# Variants of a minibinder against a clostridial acyl dehydratase

The target is an acyl dehydratase from Clostridia.

Target sequence: MKRLLDYQVSDHLPVREWFPNDLQVRQYAEASGDFNPIHLDEEYARQAGLGGTIVHGMLTMAQMAAMLTDWIGEEGVINKFNVRFKQIVRPGDTITFSGCIRVRSENTLVCDLEASNQKKEIVLSGMAYIVIKH

Starting minibinder: MWDFLPPIGVIITVLTLLAAGYSKEEVRELAEEAGSKVMKQPDETEFSFGDFEDKEYSLKFRTFYSKEEGKWRLEVLEVN

This is the structural model for those sequences.
Amino acid sequence: MKRLLDYQVSDHLPVREWFPNDLQVRQYAEASGDFNPIHLDEEYARQAGLGGTIVHGMLTMAQMAAMLTDWIGEEGVINKFNVRFKQIVRPGDTITFSGCIRVRSENTLVCDLEASNQKKEIVLSGMAYIVIKH
Amino acid sequence: MWDFLPPIGVIITVLTLLAAGYSKEEVRELAEEAGSKVMKQPDETEFSFGDFEDKEYSLKFRTFYSKEEGKWRLEVLEVN
């Protein structure tokens, strides 16, 4: 894998796929304390007009962070991380996390980040500031 | 409980509890408790997100090394 020090503007981050399912959603609910039935009760979610249960937006954000930490390894740390939720994620989706380097300085990478579903719709967009260790 | 997420993912999860109605004090306490697993960070690390209603939430924190405990700790600087 390419070292962080070798990334330049417009380089792409490694792509990561994620396959959310009902078990992951339940595990997240238990860990976070967010038991809103729109995530856990299919009929409740349908009656709420959502067409079925939905994945916590926060779980998708955490998965994007995991993609970053897997990429960065021991070579750096995330200094700033922000995201914006764009569309609902559902159990059974295929989510692809990607990104590119927008700014490179001596010790910092600024990355544009994106998650898209199997229909190529953007579900999450974000930005991260990475401080490189020397 | 959080074994399926890296340590930074745990902090992100705690931040998102603001959108679930947790108080700022609850989020601060949870972040500082979870932060014993977070390694060194820059002094003003900030995680934030905007929900579907364009409401913004953020957590700003630092880490420091506790010589007495021999490990890193997390201090919350700001919760919004």

Every structure here, and every gain, loss or lack of change, is computed rather than measured.

## 1. G50T

How does G50T, in the binder's first strand, compare with the starting design?

It is predicted to strengthen binding. Thr50 keeps the glycine's backbone hydrogen bonds with target Val83 and Phe85 and adds packing against target Arg84. That contact and threonine's preference for strands may outweigh the loss of binder Glu56's salt bridge to the same arginine. This variant becomes the incumbent, the design that new replacements build on.

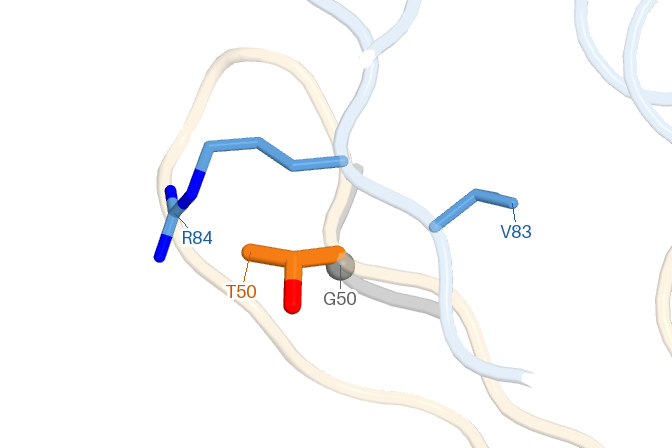
G50T is shown with target Val83 and Arg84, the old residue in gray, the new in orange and the target's in blue. The close-ups each come from a single predicted structure, whose polar contacts are dashed; the text goes by what most predictions agree on, which may be fewer bonds.

## 2. F4N

What does F4N do in the binder's opening loop?

The replacement is predicted to be neutral. Phe4 only grazes target Gln24 and Gln27 in the incumbent, and Asn4 makes no lasting contact, so there is probably little to lose. Binder Trp2 also leaves target Ala31. The incumbent stays.

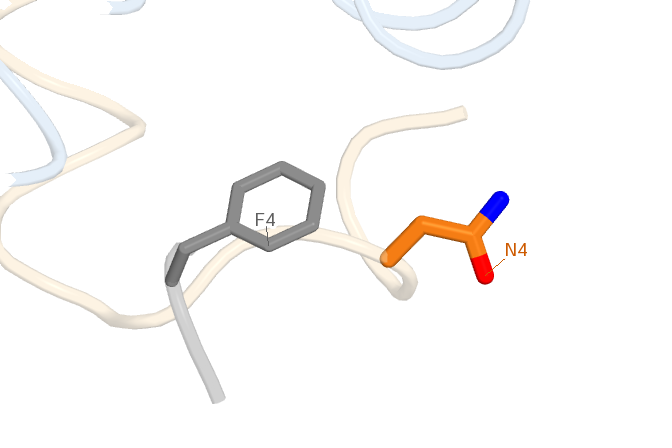
F4N is shown with the old binder superimposed on the new pose.

## 3. Q41E and F49Y

What follows from pairing Q41E in a loop with F49Y in the first strand?

The variant ranks about level and is set aside. Gln41 touches target Val77 and hydrogen-bonds to the backbone of target Ile78, whereas Glu41 forms a salt bridge with target Lys133. Tyr49 retains target Met58 and Phe85 but loses Met61. The replacements could each be harmless, or they could cancel.

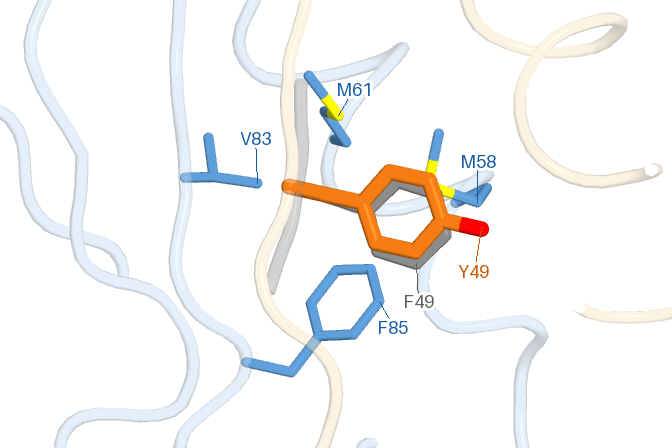
F49Y is shown with target Met58, Met61, Val83 and Phe85.

## 4. I12W and F47V

How does the binder fare with I12W in its first helix and F47V in its first strand?

The pair is computed to be unfavorable. Ile12 lies against target Met58, Met61 and Ala62; Trp12 gives up Ala62 and reaches Phe81 and Val83. Phe47 rests on target Ile78 and Phe81, while Val47 scarcely reaches Phe81. The indole may be too bulky or the valine too short, and neither is kept.

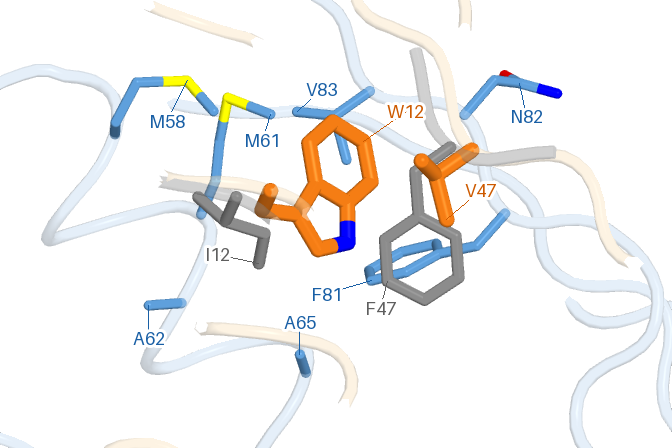
I12W and F47V are shown with target residues including Met58, Met61, Ala62 and Phe81.

## 5. F52Y

What comes of adding a hydroxyl to a binder loop with F52Y?

Predicted binding is essentially unchanged. Either ring lies along target Phe85, Lys86, Gln87 and Ile88, and Tyr52 adds a hydrogen bond to the Gln87 backbone. That bond may only repay the cost of taking the hydroxyl out of water. Phe52 remains.

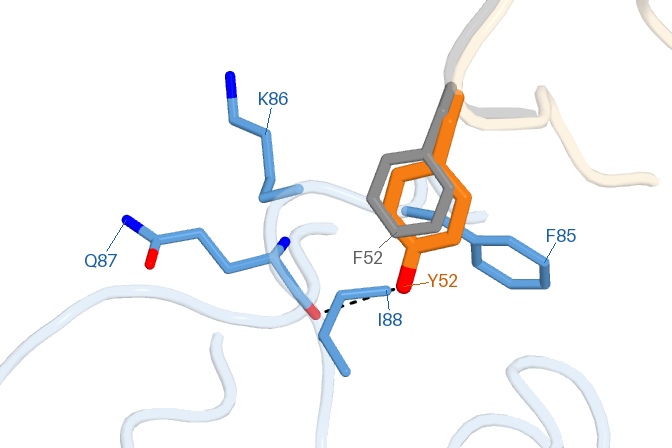
F52Y is shown beside target Phe85, Lys86, Gln87 and Ile88.

## 6. F49W

What is the effect of a larger ring in the first strand, F49W?

It is computed to be neutral and is not adopted. Like Phe49, Trp49 contacts target Met58, Met61 and Phe85, suggesting that this nonpolar patch accepts aromatic rings of different sizes. Among other small shifts, binder Leu17 meets target Ser32, and binder Thr16 loses its hydrogen bond to target Tyr28.

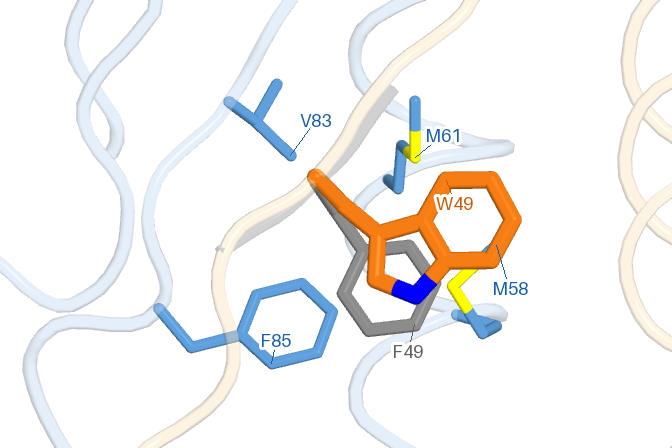
F49W is shown with target Met58, Met61, Val83 and Phe85.

## 7. I12Y and T13L

Where does a variant with the neighboring helix replacements I12Y and T13L rank?

It ranks lower, so the incumbent stands. Tyr12 keeps target Met61 but exchanges Met58 and Ala62 for Phe81, and Leu13 touches target Tyr28 where Thr13 touched Ser32. The binder shifts, and its Ile8 loses target Ala65. A large aromatic at binder position 12 again accompanies a predicted loss, hinting at crowding, although neither variant isolates it.

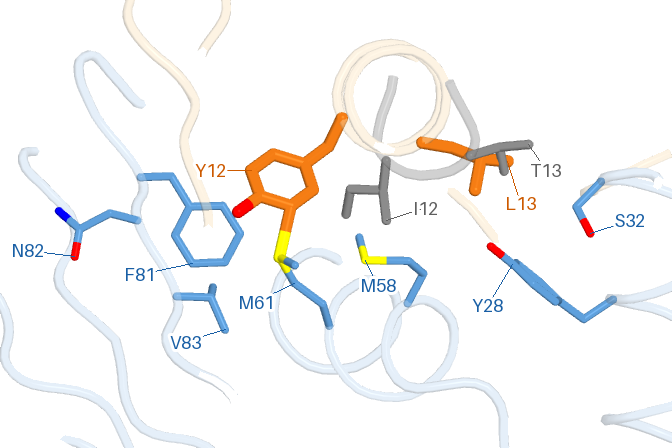
I12Y and T13L are shown with target residues including Tyr28, Ser32, Met61 and Phe81.

## 8. D43Q

What happens when D43Q turns an acid in the first strand into a longer amide?

The result is a large predicted gain. Asp43 has no persistent partner, but Gln43 settles against target Val77. Binder Thr45 now packs against target Ile78 and hydrogen-bonds to its backbone, while the hydrogen bond to target Tyr28 passes from binder Thr16 to Thr13. An uncharged side chain probably sits more easily beside the valine, helping this end of the strand seat itself. The variant becomes the incumbent.

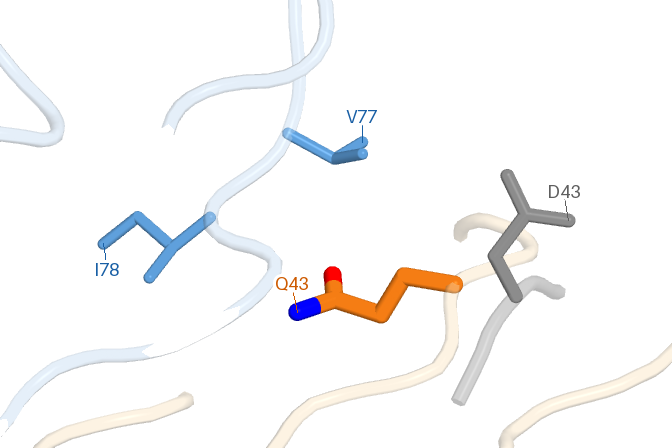
D43Q is shown with target Val77 and Ile78, the old binder superimposed on the new pose.

## 9. M1L and F52Y

How does F52Y behave in this incumbent when joined by M1L?

The combination is predicted to be neutral. Met1 only brushes target Ala31, and Leu1 finds no stable partner. Tyr52 again bonds to the backbone of target Gln87, this time losing Ile88. As before, the extra hydrogen bond brings no evident advantage, and neither replacement is retained.

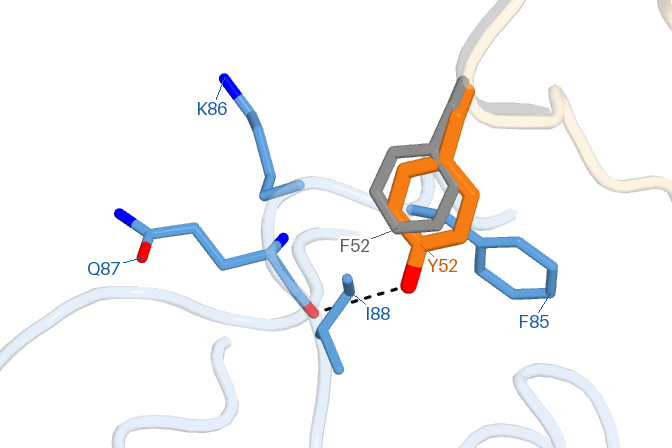
F52Y is shown with target Phe85 through Ile88.

## 10. E44W

What does E44W do in the first strand?

It is predicted to weaken binding and is dropped. Glu44 and Trp44 both hydrogen-bond to target Asn79 through their backbone, and binder Met1 gains contact with target Ala31, so the contacts do not explain the result. The glutamate may contribute through longer-range electrostatics or solvation.

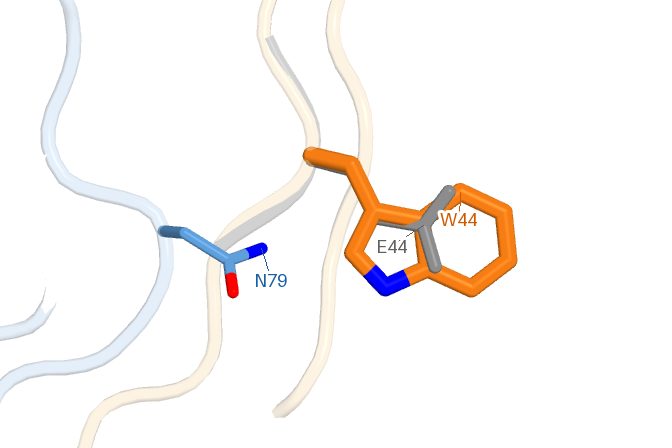
E44W is shown beside target Asn79.

## 11. I8A

How does trimming a helix side chain with I8A affect the design?

The variant ranks about the same. Ile8 leans on target Ala65 and Thr69, which Ala8 hardly reaches, while binder Met1 picks up target Ala31. The isoleucine's packing seems to contribute little, but with no predicted gain the incumbent keeps it.

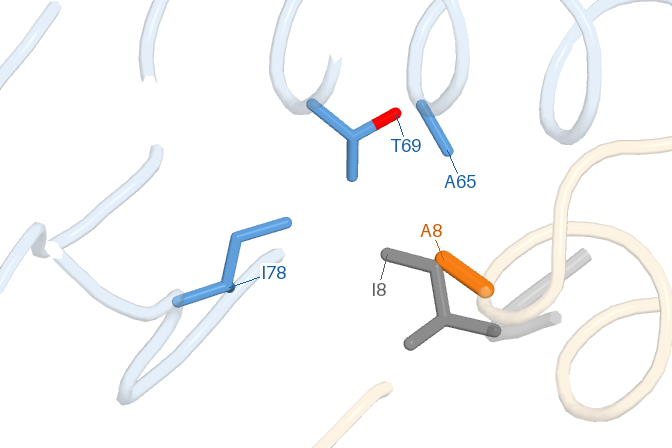
I8A is shown with target Ala65, Thr69 and Ile78.

## 12. E44L and E46N

What results when E44L and E46N remove two acids from the first strand?

The pair is predicted to be strongly deleterious and is discarded. Backbone hydrogen bonds persist from binder position 44 to target Asn79, and from position 46 to target Asn79 and Phe81, leaving no explanation in the contacts. Losing negative charge near target Lys80 is one possible cause.

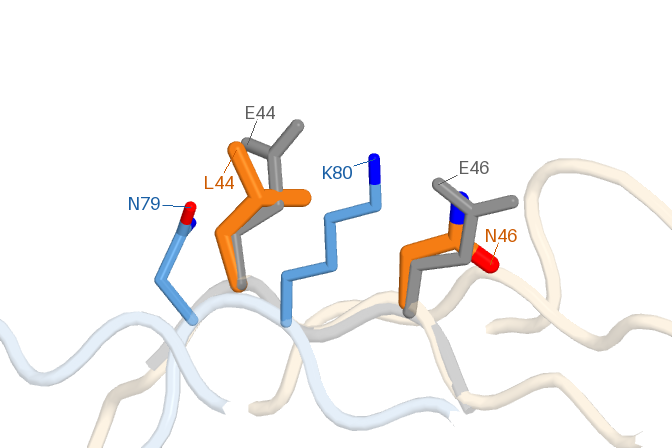
E44L and E46N are shown with target Asn79 and Lys80.

## 13. E44S and D51Y

How do E44S and D51Y, toward opposite ends of that strand, compare with the incumbent?

Together they rank far lower and are not kept. Ser44 preserves the backbone bond to target Asn79. Tyr51 packs against target Phe85, which Asp51 only skims, but binder Asp54 loses its salt bridge with target Arg84, and binder Leu5 leaves target Tyr28. Either replacement could be responsible, though every variant lacking binder Glu44 shows a predicted loss.

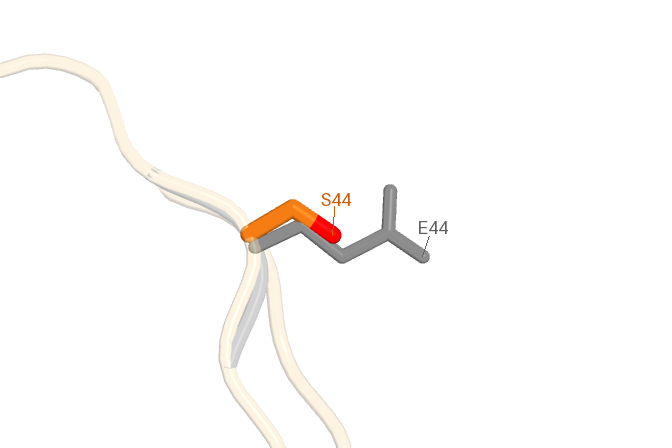
E44S is shown with no target residue near enough to draw.

## 14. M1H

What does M1H do at the binder's amino terminus?

It has no appreciable computed effect. His1 rests on target Ala31, which Met1 only brushes. With leucine also tolerated, this terminal position is probably too mobile to matter much. Met1 stays.

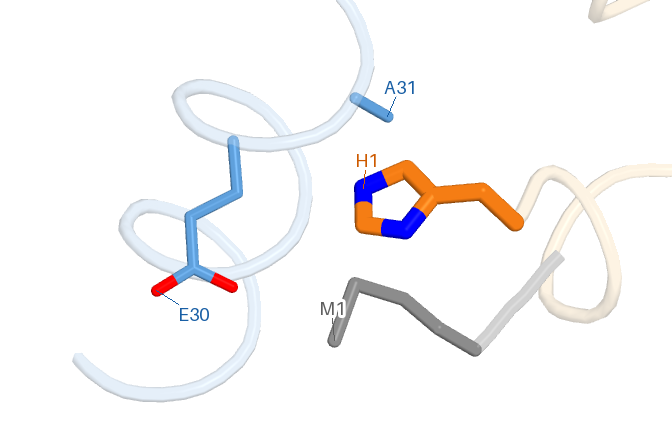
M1H is shown with target Glu30 and Ala31, the old binder superimposed on the new pose.

## 15. F49R

How does the first strand respond to a positive charge introduced by F49R?

The replacement is computed to be unfavorable. Arg49 touches target Met58 and Phe85 just as Phe49 does, so the difference probably lies in chemistry. A charged group is costly to shield from water against nonpolar residues, which fits the tolerance for uncharged tyrosine and tryptophan here. The incumbent retains Phe49.

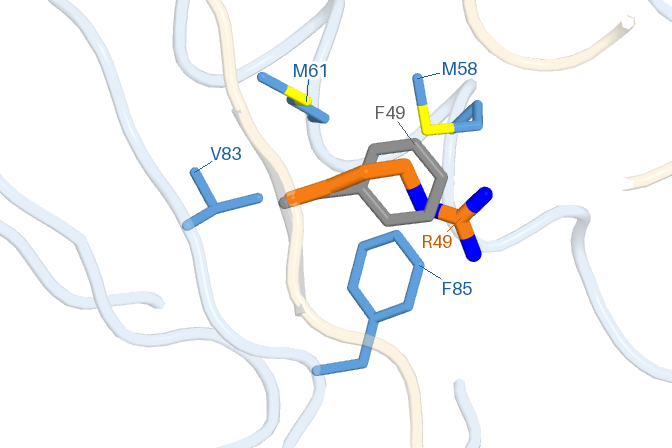
F49R is shown with target Met58, Met61, Val83 and Phe85.

## 16. T45Y

What is the outcome of T45Y in the first strand?

A large predicted loss follows. Tyr45 still contacts target Ile78 and Asn79 but lacks the threonine's hydrogen bond to the Ile78 backbone, and binder Glu44 loses its backbone bond to target Asn79. New packing elsewhere does not compensate. Threonine's short reach to its hydroxyl likely helps hold the strands together, and Thr45 stays.

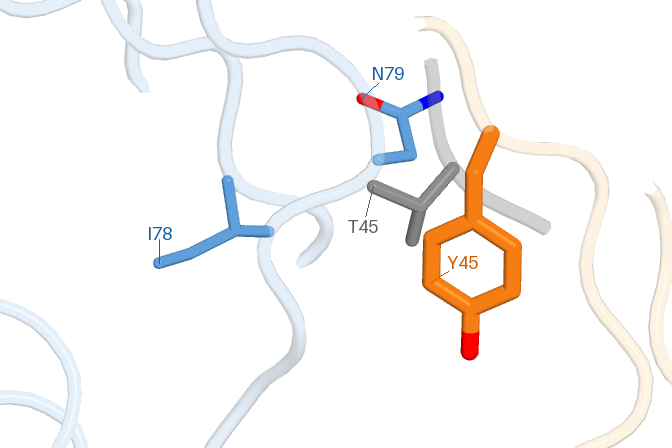
T45Y is shown beside target Ile78 and Asn79.

## 17. F47L

What does exchanging a ring for a branched chain, F47L, do in the same strand?

It is predicted to be beneficial. Leu47 packs against target Phe81 as Phe47 does, while binder Met1 and Gln41 gain contacts with target Ala31 and Val77, respectively. The contacts offer no clear cause, but leucine may fit more comfortably than the ring while keeping the reach that valine lacks. This variant becomes the incumbent.

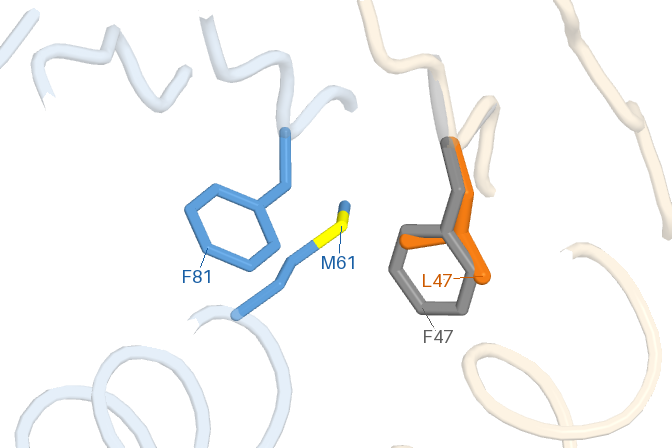
F47L is shown with target Met61 and Phe81.

## 18. T16G and L17K

How does the design fare with T16G and L17K in the first helix?

The pair is computed to be favorable and is carried forward. Gly16 gives up most of the threonine's contact with target Met58. Leu17 hardly reaches target Ser32, whereas Lys17 hydrogen-bonds to its backbone. The new bond may outweigh the lost packing, or glycine may let the helix settle differently; neither replacement is tested alone.

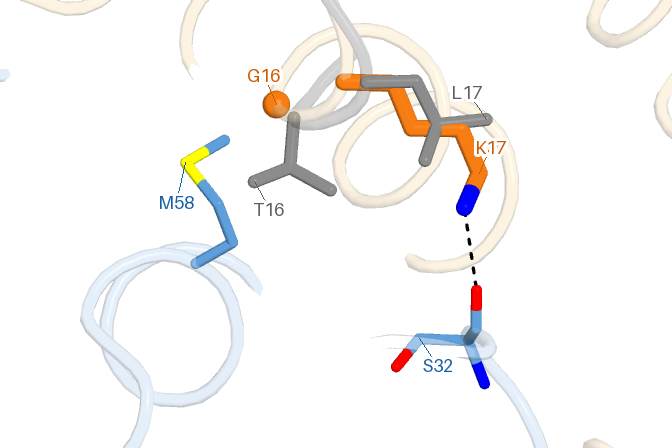
T16G and L17K are shown with target Ser32 and Met58.

## The resulting design and what the predictions favor

The best design overall is variant 18, which carries T16G, L17K, D43Q, F47L and G50T. It ranks far higher than the start, and its interface is predicted with confidence.

Final sequence: MWDFLPPIGVIITVLGKLAAGYSKEEVRELAEEAGSKVMKQPQETELSFTDFEDKEYSLKFRTFYSKEEGKWRLEVLEVN

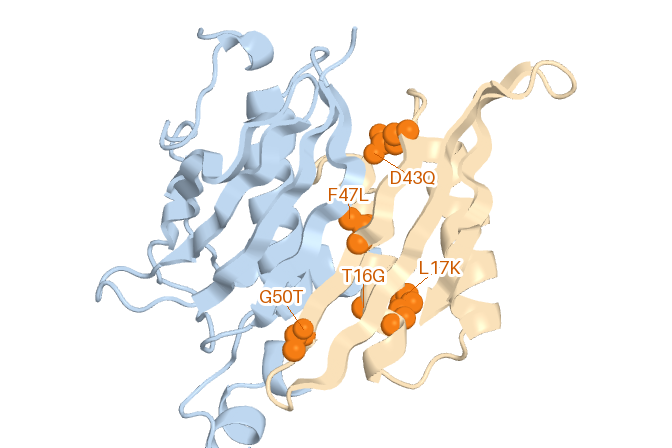
The whole final complex is shown with the target in pale blue, the binder in pale orange and the side chains that differ from the start as orange spheres.

The predictions favor a binder strand that pairs with the target from Asn79 to Phe85, through the backbones of binder positions 44, 46, 48 and 50. Along that strand they prefer uncharged Gln43 against target Val77, Thr45 bonding to target Ile78, a medium-sized nonpolar Leu47 on target Phe81, and Thr50 beside target Arg84. Binder position 49 suits an aromatic ring facing target Met58 and Phe85, and binder Glu44 is worth keeping although its contacts do not reveal why. Beyond the strand, either phenylalanine or tyrosine at binder position 52 covers the target loop around Gln87, and binder Asp54 pairs with target Arg84.

In the binder's helix, the favored design keeps Ile12 against target Met61, Ala62 and Phe81, and Thr13 hydrogen-bonded to target Tyr28. It takes Gly16 and Lys17 as a pair, with the lysine reaching target Ser32. Binder positions 1, 4 and 8 tolerate the replacements tried.

The predictions argue against arginine at binder position 49, tyrosine at 45 and the removal of Glu44. Less certainly, because the evidence comes from paired replacements, they disfavor large aromatics at 12, valine at 47 and the loss of the acids at 46 and 51. An added hydrogen bond or packing contact does not by itself ensure a predicted gain.